# Side-chain swaps in a minibinder against Arabidopsis SKP1-like protein 7

Target, SKP1-like protein 7: MSTKKIMLKSSDGKMFEIEEETARQCQTIAHMIEAECTDNVIPVSNVTSEILEMVIEYCNKHHVDAANPCSDEDLKKWDKEFMEKDQYTIFHLMNAAYDLHIKSLLALAYQTVADMVNDNKWAFE

Starting minibinder: QNEKIRLLIRIIEFLIEYLAEKKGSDEAKRFARKQENLKKKVEEGDVGAKSLIEFLKEIVKVLQ

Modelled complex:
């Protein structure tokens, strides 16, 4: 299997090396790879290193080889545990998913925010 | 704090776009106009993060 790597650069200048196939889950990054065919360093200008690390963790978990699919139930449980973060972090993840066009993470972040609103667990002030 | 306000404005932009997808562009246009008025009041110092949070909550409840 190809082990091609790309480098992502966060807004605070940190570098992250990830599998190209994992990065292609982000429509924005996939377009940049196609547009920047001679350059493997892709800037993610609105996402700090802390948040980008979380985005990468999500993308790695959701990158599913057809030979080793994760069950829907197991992935749903993982997602729930992944979103056990403070409200500020959830908003940053939502912002990152929106900018990077990661539809599944965006939907997950929205649902988390909706739950917070419905449960009156709002402390973002 | 400017960072908190910028983040909230970006989240609200997403929620309005999501609202257009789920409920139709007429609803989204109403909220978009309200957002522009709210952003102006924030720039003038008349309102702050609390008002943006309440607007965010309103959009979420409509999306339900």
């Amino acid at each position: 299997m190809s082990t091609k790597k790309i480098m992502l650069k966060s807004s605070d200048g940190k570098m992250f090396e990830i599998e190209e196939e994992t990065a292609r889950q982000c429509q924005t990054i996939a377009h940049m790879i196609e547009a920047e065919c001679t350059d493997n360093v892709i800037p993610v200008s609105n996402v700090t290193s802390e948040i980008l690390e979380m985005v990468i963790e999500y993308c790695n978990k959701h990158h599913v080889d057809a030979a080793n699919p994760c069950s829907d139930e197991d992935l749903k449980k993982w997602d729930k545990e992944f979103m056990e973060k403070d409200q500020y972090t959830i908003f940053h993840l939502m912002n990152a998913a929106y900018d990077l066009h990661i539809k599944s993470l965006l939907a997950l972040a929205y649902q988390t925010v909706a739950d917070m609103v419905n449960d009156n667990k709002w402390a973002f002030e | 704090q400017n960072e908190k306000i910028r983040l909230l404005i970006r989240i609200i932009e997403f929620l309005i776009e999501y609202l257009a997808e789920k409920k139709g562009s007429d609803e989204a246009k109403r909220f978009a106009r309200k957002q522009e008025n709210l952003k102006k009041k924030v720039e003038e110092g008349d309102v702050g993060a609390k008002s943006l949070i309440e607007f965010l909550k309103e959009i979420v409840k409509v999306l339900q």

All structures and binding changes described here were computed, and none was measured at the bench.

## I11→Y/L56→I

Engineered into the starting sequence, I11→Y/L56→I loosened predicted binding. On the binder's first helix, I11 had rested against target F91 and M94. The larger tyrosine kept M94, reached V113 and hydrogen-bonded to the target backbone at Y110 and A114, but left F91. On the third helix, position 56 traded target F91 and W122 for V117. The new bonds apparently did not repay the lost aromatic packing, and both swaps were dropped.

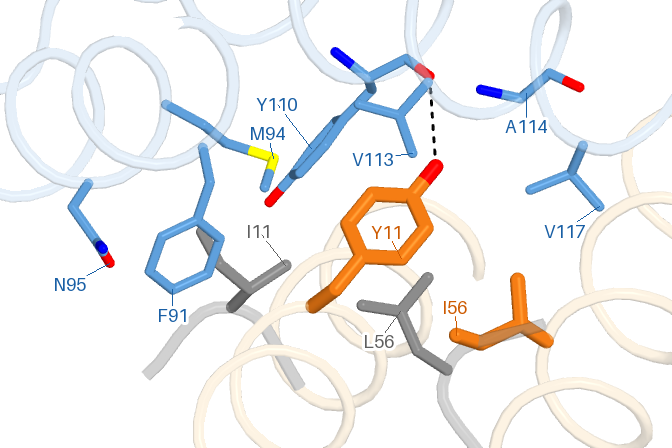
I11→Y/L56→I near target F91, M94, Y110 and V117, with old side chains gray, new ones orange and target residues blue. Dashes in these pictures mark polar contacts in a single prediction; the discussion ignores those that don't recur across predictions.

## I53→M/K57→R

Next to the parent sequence, still the starting design, the I53→M/K57→R mutant was predicted to bind worse. In the third helix, methionine kept target F124 and added W122, while arginine kept V117 but lost W122. Lysine's flexible hydrocarbon stem can lie along an aromatic ring, and arginine may have fitted there less well.

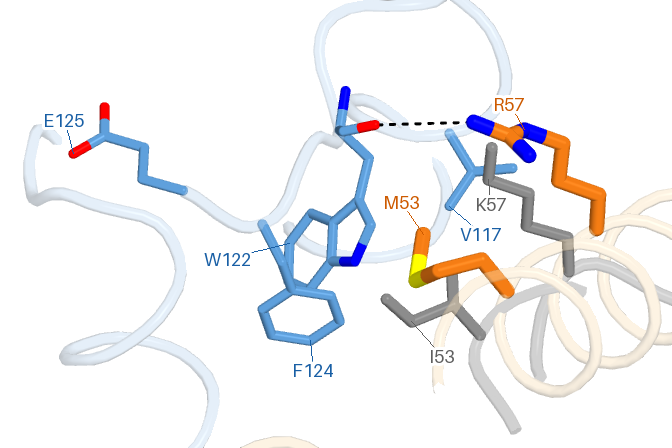
I53→M/K57→R beside target V117, W122 and F124.

## R10→F/L15→F

The model reported impaired binding for R10→F/L15→F. Binder R10 had made a hydrogen bond to target N95 and a salt bridge to D99. Phenylalanine can form neither and found no lasting partner. F15 extended its packing from target Y110 to M94 and V113, so the lost polar pairing was the likelier cost.

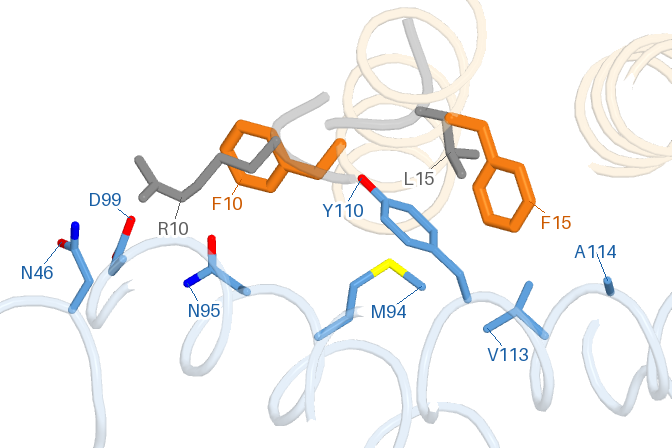
R10→F/L15→F with target N95, D99, M94 and Y110.

## E17→I/V60→Y

Introduced into the parent sequence, E17→I/V60→Y greatly loosened predicted binding, and the model could not place the binder reliably. Binder E17 had hydrogen-bonded to target Y98, which isoleucine cannot do. V60 had sat against target A114 and V117, where a tyrosine ring may have been too large. Without a dependable structure, both explanations remained tentative.

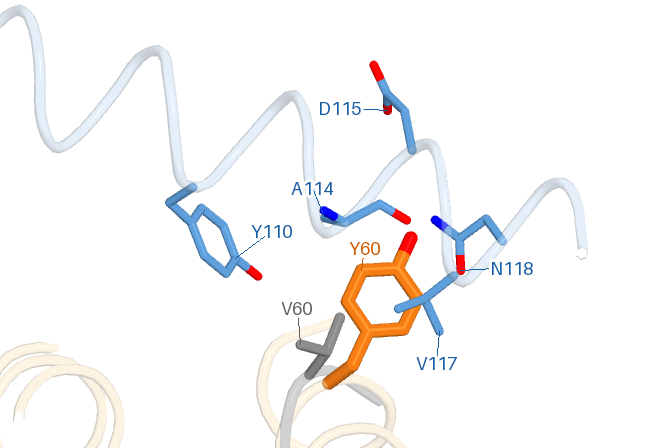
V60→Y laid onto the earlier design's pose, near target A114 and V117.

## V60→I/L63→I

Compared with the parent sequence, the V60→I/L63→I mutant was predicted to bind better. Both third-helix positions kept their target partners, A114 and V117 for I60 and Y110 for I63, although binder L8 lost target F124. Isoleucine adds one carbon to valine and rebranches leucine, so a closer hydrophobic fit was plausible. This mutant became the parent sequence.

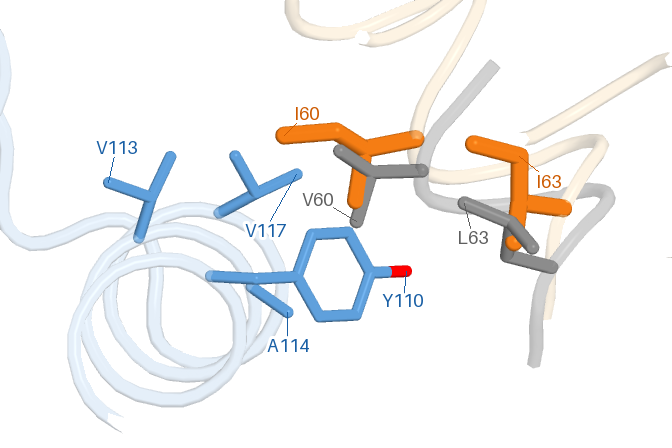
V60→I/L63→I against target Y110, A114 and V117.

## Y18→L/I60→Y

For Y18→L/I60→Y, the model returned severely impaired binding and no trustworthy arrangement of the complex. The swaps removed the binder ring that had met target Y110 and again put tyrosine opposite A114 and V117. Both mutants carrying Y60 had now fared very badly, suggesting limited room there, though neither tested it alone.

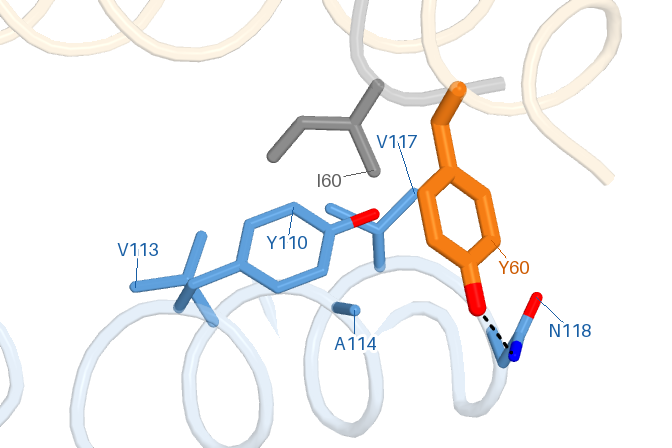
I60→Y near target Y110, A114 and V117.

## L8→A/L15→F

Built into the parent sequence, L8→A/L15→F roughly preserved predicted binding. The short alanine gave up leucine's contacts with target Y88 and F91, while F15 spread from Y110 onto V113 and A114. The binder shifted, and its R10 lost the hydrogen bond to target N95. Gains and losses may have cancelled, and neither swap was kept.

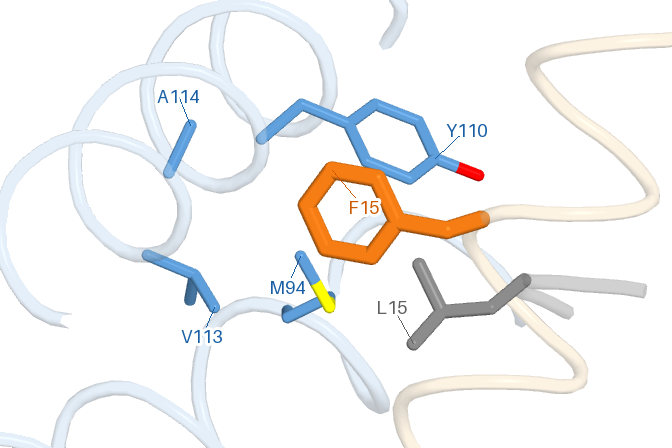
L15→F among target Y110, V113 and A114.

## L7→M/K57→R

Against the parent sequence, the L7→M/K57→R mutant bound worse in the prediction. The binder shifted, with M7 keeping target Y88 and F91 but exchanging H92 and N95 for F124. R57 gained a hydrogen bond to target N120 and once more lost W122. That repeated loss cast suspicion on the arginine, without excluding the methionine.

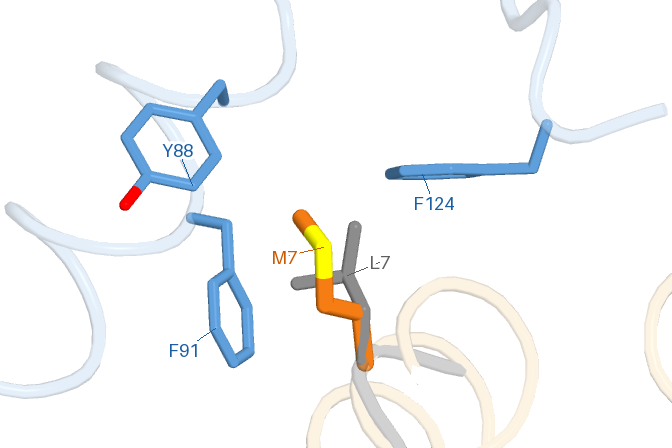
L7→M near target Y88, F91 and F124, with the old binder laid onto the new pose.

## F14→I/I63→Y

Modelling F14→I/I63→Y gave improved binding. In the first helix, I14 kept target M94 and Y98 and exchanged L106 for N95. Binder L15 gained target M94, Y18 picked up L106, and K4 hydrogen-bonded to the backbone of E125. Since Y63 only grazed target Y110, the smaller residue at 14 may have helped by letting the helix settle. Both swaps entered the parent sequence.

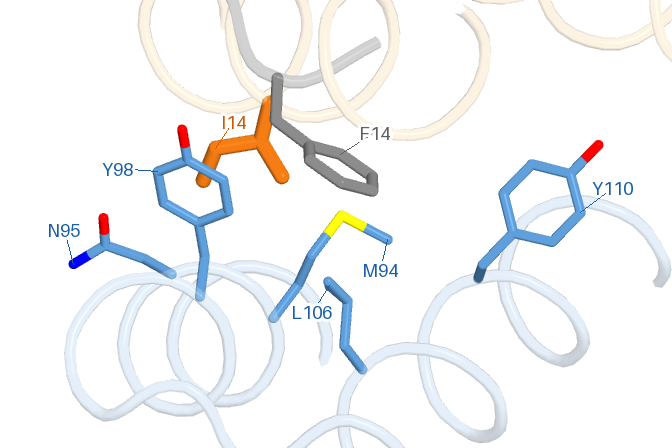
F14→I beside target M94, N95, Y98 and L106.

## E3→R/E17→D

Added to the new parent sequence, E3→R/E17→D left predicted binding about the same. Binder E3 had only brushed target Y88, and arginine made no persistent contact. Aspartate, one carbon shorter than glutamate, still packed and hydrogen-bonded with target Y98. Little had changed at the interface, and the swaps were not retained.

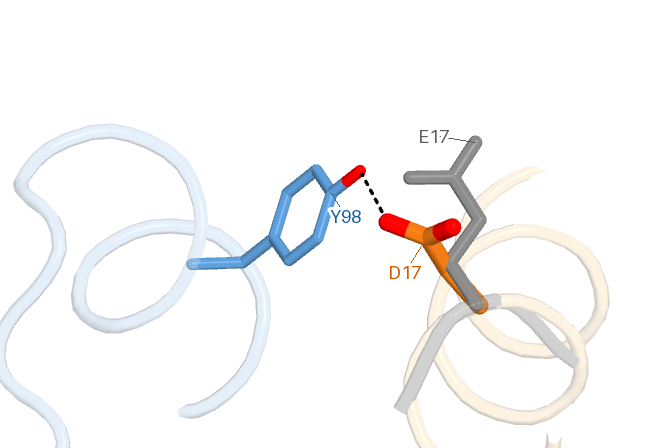
E17→D next to target Y98.

## R10→G/Q64→Y

Relative to the parent sequence, the R10→G/Q64→Y mutant was expected to bind worse. Glycine erased the side chain that had engaged target N95, Y98 and D99, and it also tends to destabilize helices. At the binder's C-terminus, tyrosine lay against target A114 and N118 but lost glutamine's hydrogen bond to N118. Either swap could have contributed.

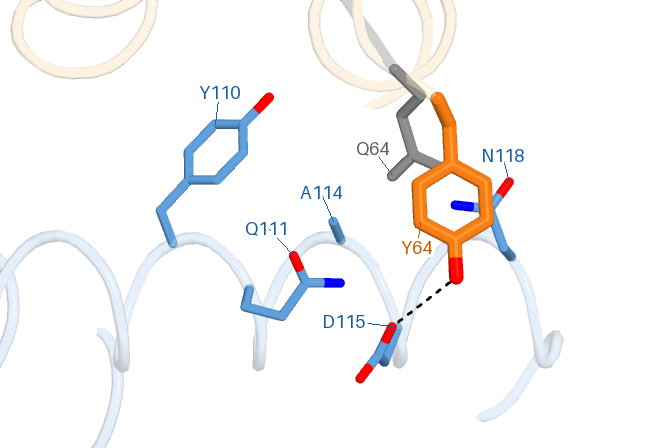
Q64→Y near target A114 and N118.

## E17→H/Y18→R

The model found essentially unaltered binding for E17→H/Y18→R. H17 stayed against target Y98 without the hydrogen bond, and R18 kept target Y110 but not L106. Binder K4 also lost its bond to the backbone of target E125. These interactions seemed dispensable here, but with no gain the parent sequence stood.

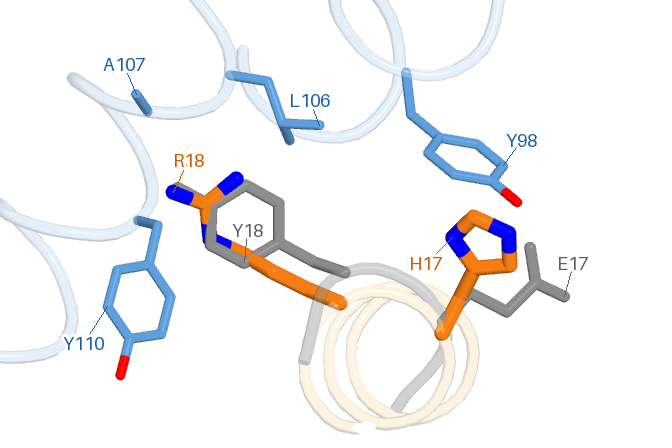
E17→H/Y18→R with target Y98, L106 and Y110.

## E3→D/K4→S

Placed in the parent sequence, E3→D/K4→S weakened predicted binding. Binder K4 had stretched along target F124 and E125 and hydrogen-bonded to the latter's backbone. Neither new residue held on to the target. Because E3 had hardly touched it to begin with, serine's short reach was the more probable cause.

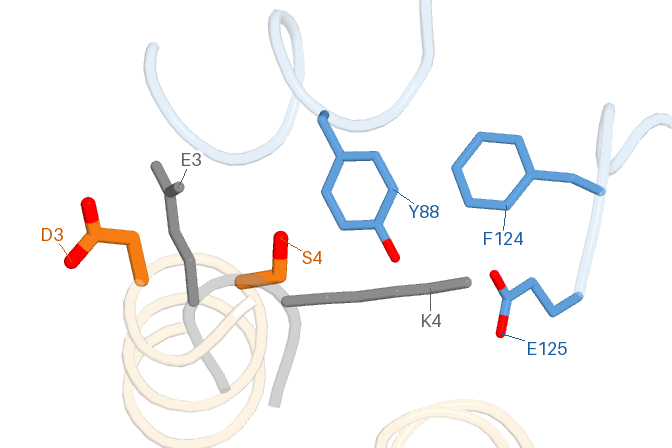
E3→D/K4→S near target Y88, F124 and E125.

## L7→W/R10→L

Next to the parent sequence, the L7→W/R10→L mutant was computed to bind worse. Tryptophan kept target Y88, F91 and H92 and added F124. L10 touched target N95 but could supply neither the hydrogen bond nor the salt bridge to D99, and binder I11 lost target M94. As before, extra hydrophobic contact did not appear to make up for removing R10.

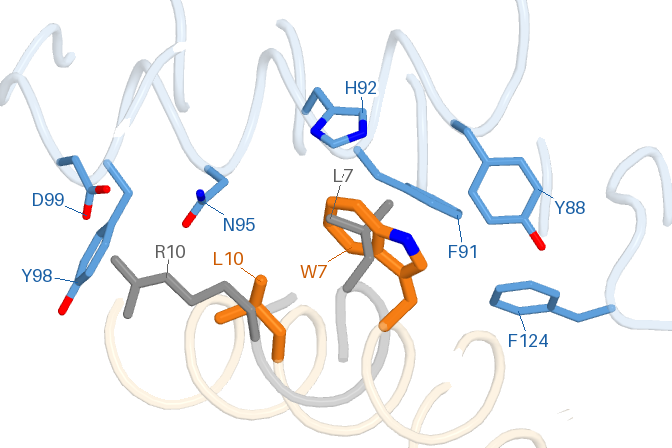
L7→W/R10→L among target Y88, F91, H92, N95 and D99.

## L7→M/Q35→L

The prediction for L7→M/Q35→L was improved binding. M7 lay against target F91 and H92 without Y88, while binder Y18 gained target A107 and L56 lost F91. Position 35, on the second helix, had no regular target contact before or after, though leucine might have steadied the binder's fold. The contacts did not explain the gain, and M7 had earlier appeared in a poorer mutant with a different partner and parent. Both swaps were carried forward.

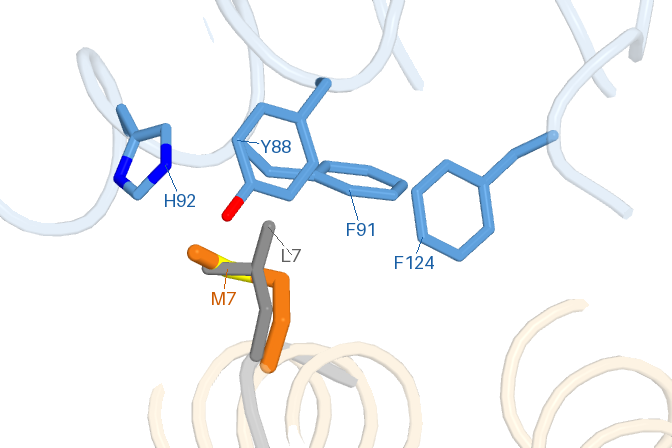
L7→M beside target Y88, F91 and H92.

## K4→P/L56→K

Engineered into this parent sequence, K4→P/L56→K sharply loosened predicted binding and left the binder's placement uncertain. Proline removed the lysine that had reached target F124 and E125, and it lacks a backbone NH for helical hydrogen bonding. K56 put a charge where leucine had met target W122. Either might have disrupted the binder's hold on this loop.

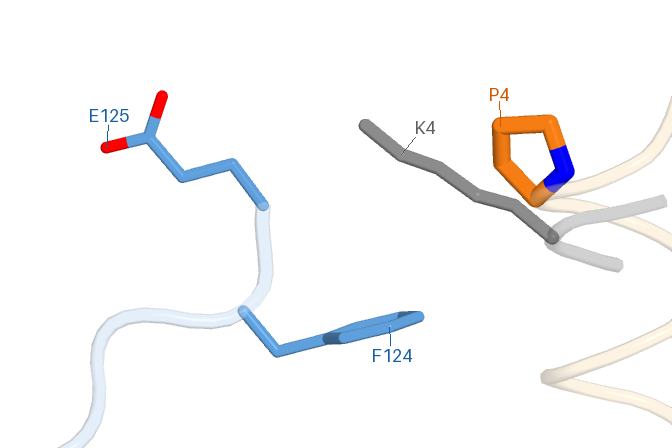
K4→P laid onto the earlier design's pose, near target F124 and E125.

## L15→M/I53→M

Compared with the parent sequence, the L15→M/I53→M mutant was predicted to bind far worse. M15 added target V113 to M94 and Y110, while M53 kept W122 and F124 but exchanged E125 for V117. Binder K4 also lost packing against target E125, and M7 left H92. Flexible methionines may have fixed the helices less firmly, but the contacts hardly accounted for so large a drop.

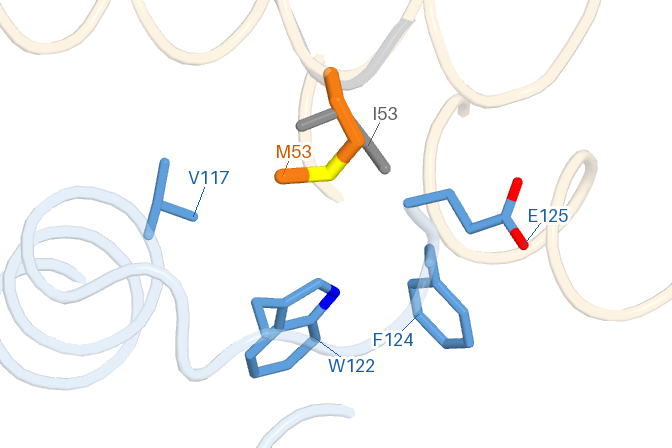
I53→M near target V117, W122, F124 and E125, with the old binder laid onto the new pose.

## K4→P/E44→R

For K4→P/E44→R, the model gave strongly impaired binding. P4 still touched target F124 but lost both the packing and the hydrogen bond with E125, and binder K57 came off target W122. Position 44, on the second helix, had no stable target partner with either charge. This pointed toward the proline, although an indirect effect of R44 remained possible.

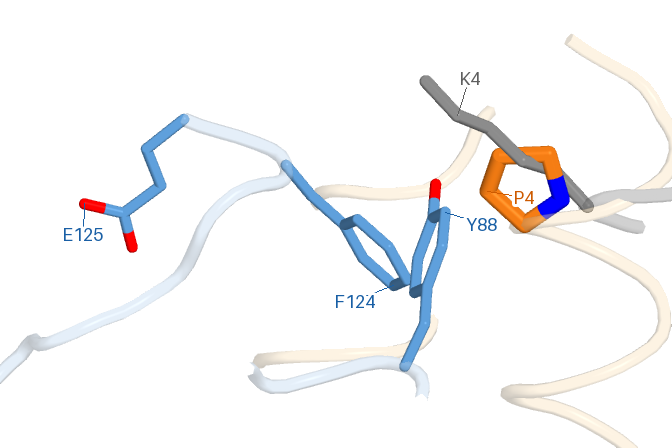
K4→P beside target F124 and E125.

## E3→R/E17→D

Introduced into the parent sequence that now carried M7 and L35, E3→R/E17→D greatly weakened predicted binding. R3 just brushed target H92, and D17 hydrogen-bonded to target Y98 in place of glutamate's packing. Binder K4, M7 and I53 lost packing with target E125, H92 and W122, respectively. The same pair had been neutral earlier, so its effect seemed to depend on the background, for reasons the contacts left unclear.

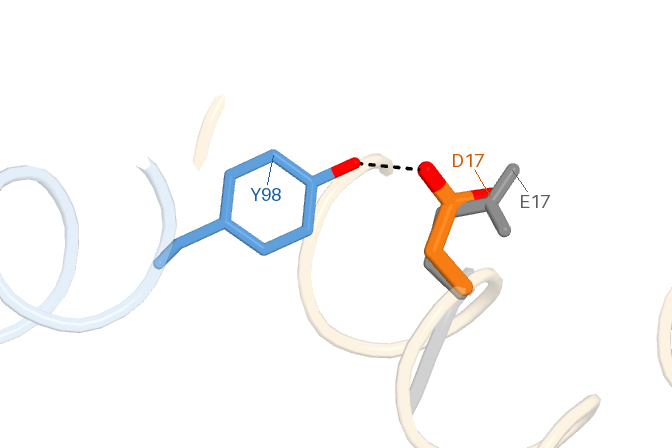
E17→D alongside target Y98.

## The resulting design

The best design overall came from the L7→M/Q35→L mutant and differed from the start by L7→M/F14→I/Q35→L/V60→I/L63→Y. It was predicted to bind far better than the starting minibinder, with a confidently modelled interface.

Final sequence: QNEKIRMLIRIIEILIEYLAEKKGSDEAKRFARKLENLKKKVEEGDVGAKSLIEFLKEIIKVYQ

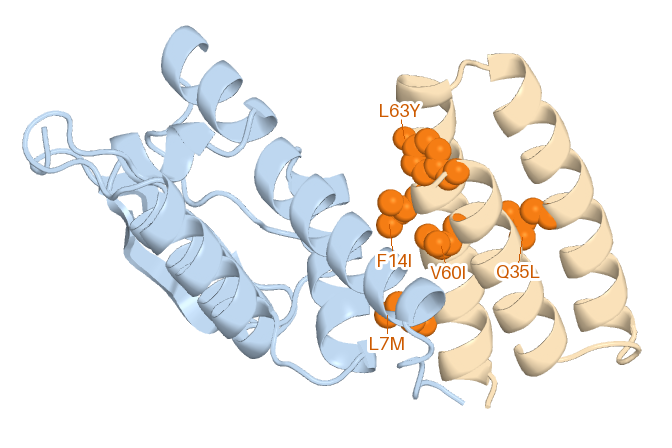
The final complex, with the target pale blue, the binder pale orange and side chains that differ from the start as orange spheres.

## What this target wants from a binder

The predictions favored two binder helices laying mostly medium-sized hydrophobic side chains on the target. Because swaps always came in pairs, each preference was an inference. On the first helix, M7 and I11 covered target F91, while I11, I14 and L15 gathered around M94, and Y18 met L106, A107 and Y110. On the third, I53, L56 and the stem of K57 lay against target W122, and I60 fitted against Y110, A114 and V117. Binder Y63 added contact with target Y110.

The model also favored two long, positively charged binder residues. R10 paired with target N95 and D99, and K4 reached F124 and E125. Every mutant that replaced either was predicted to bind worse. Binder positions 8, 17 and 18 tolerated some change, though not in every combination.

The predictions argued against tyrosine at binder position 60, proline or serine at 4, uncharged residues at 10, methionine at 53 and arginine at 57, and gave no support to replacing I11 or L56. They favored modest changes of hydrophobic shape that kept K4 and R10 in place, with each swap judged in the sequence that would carry it.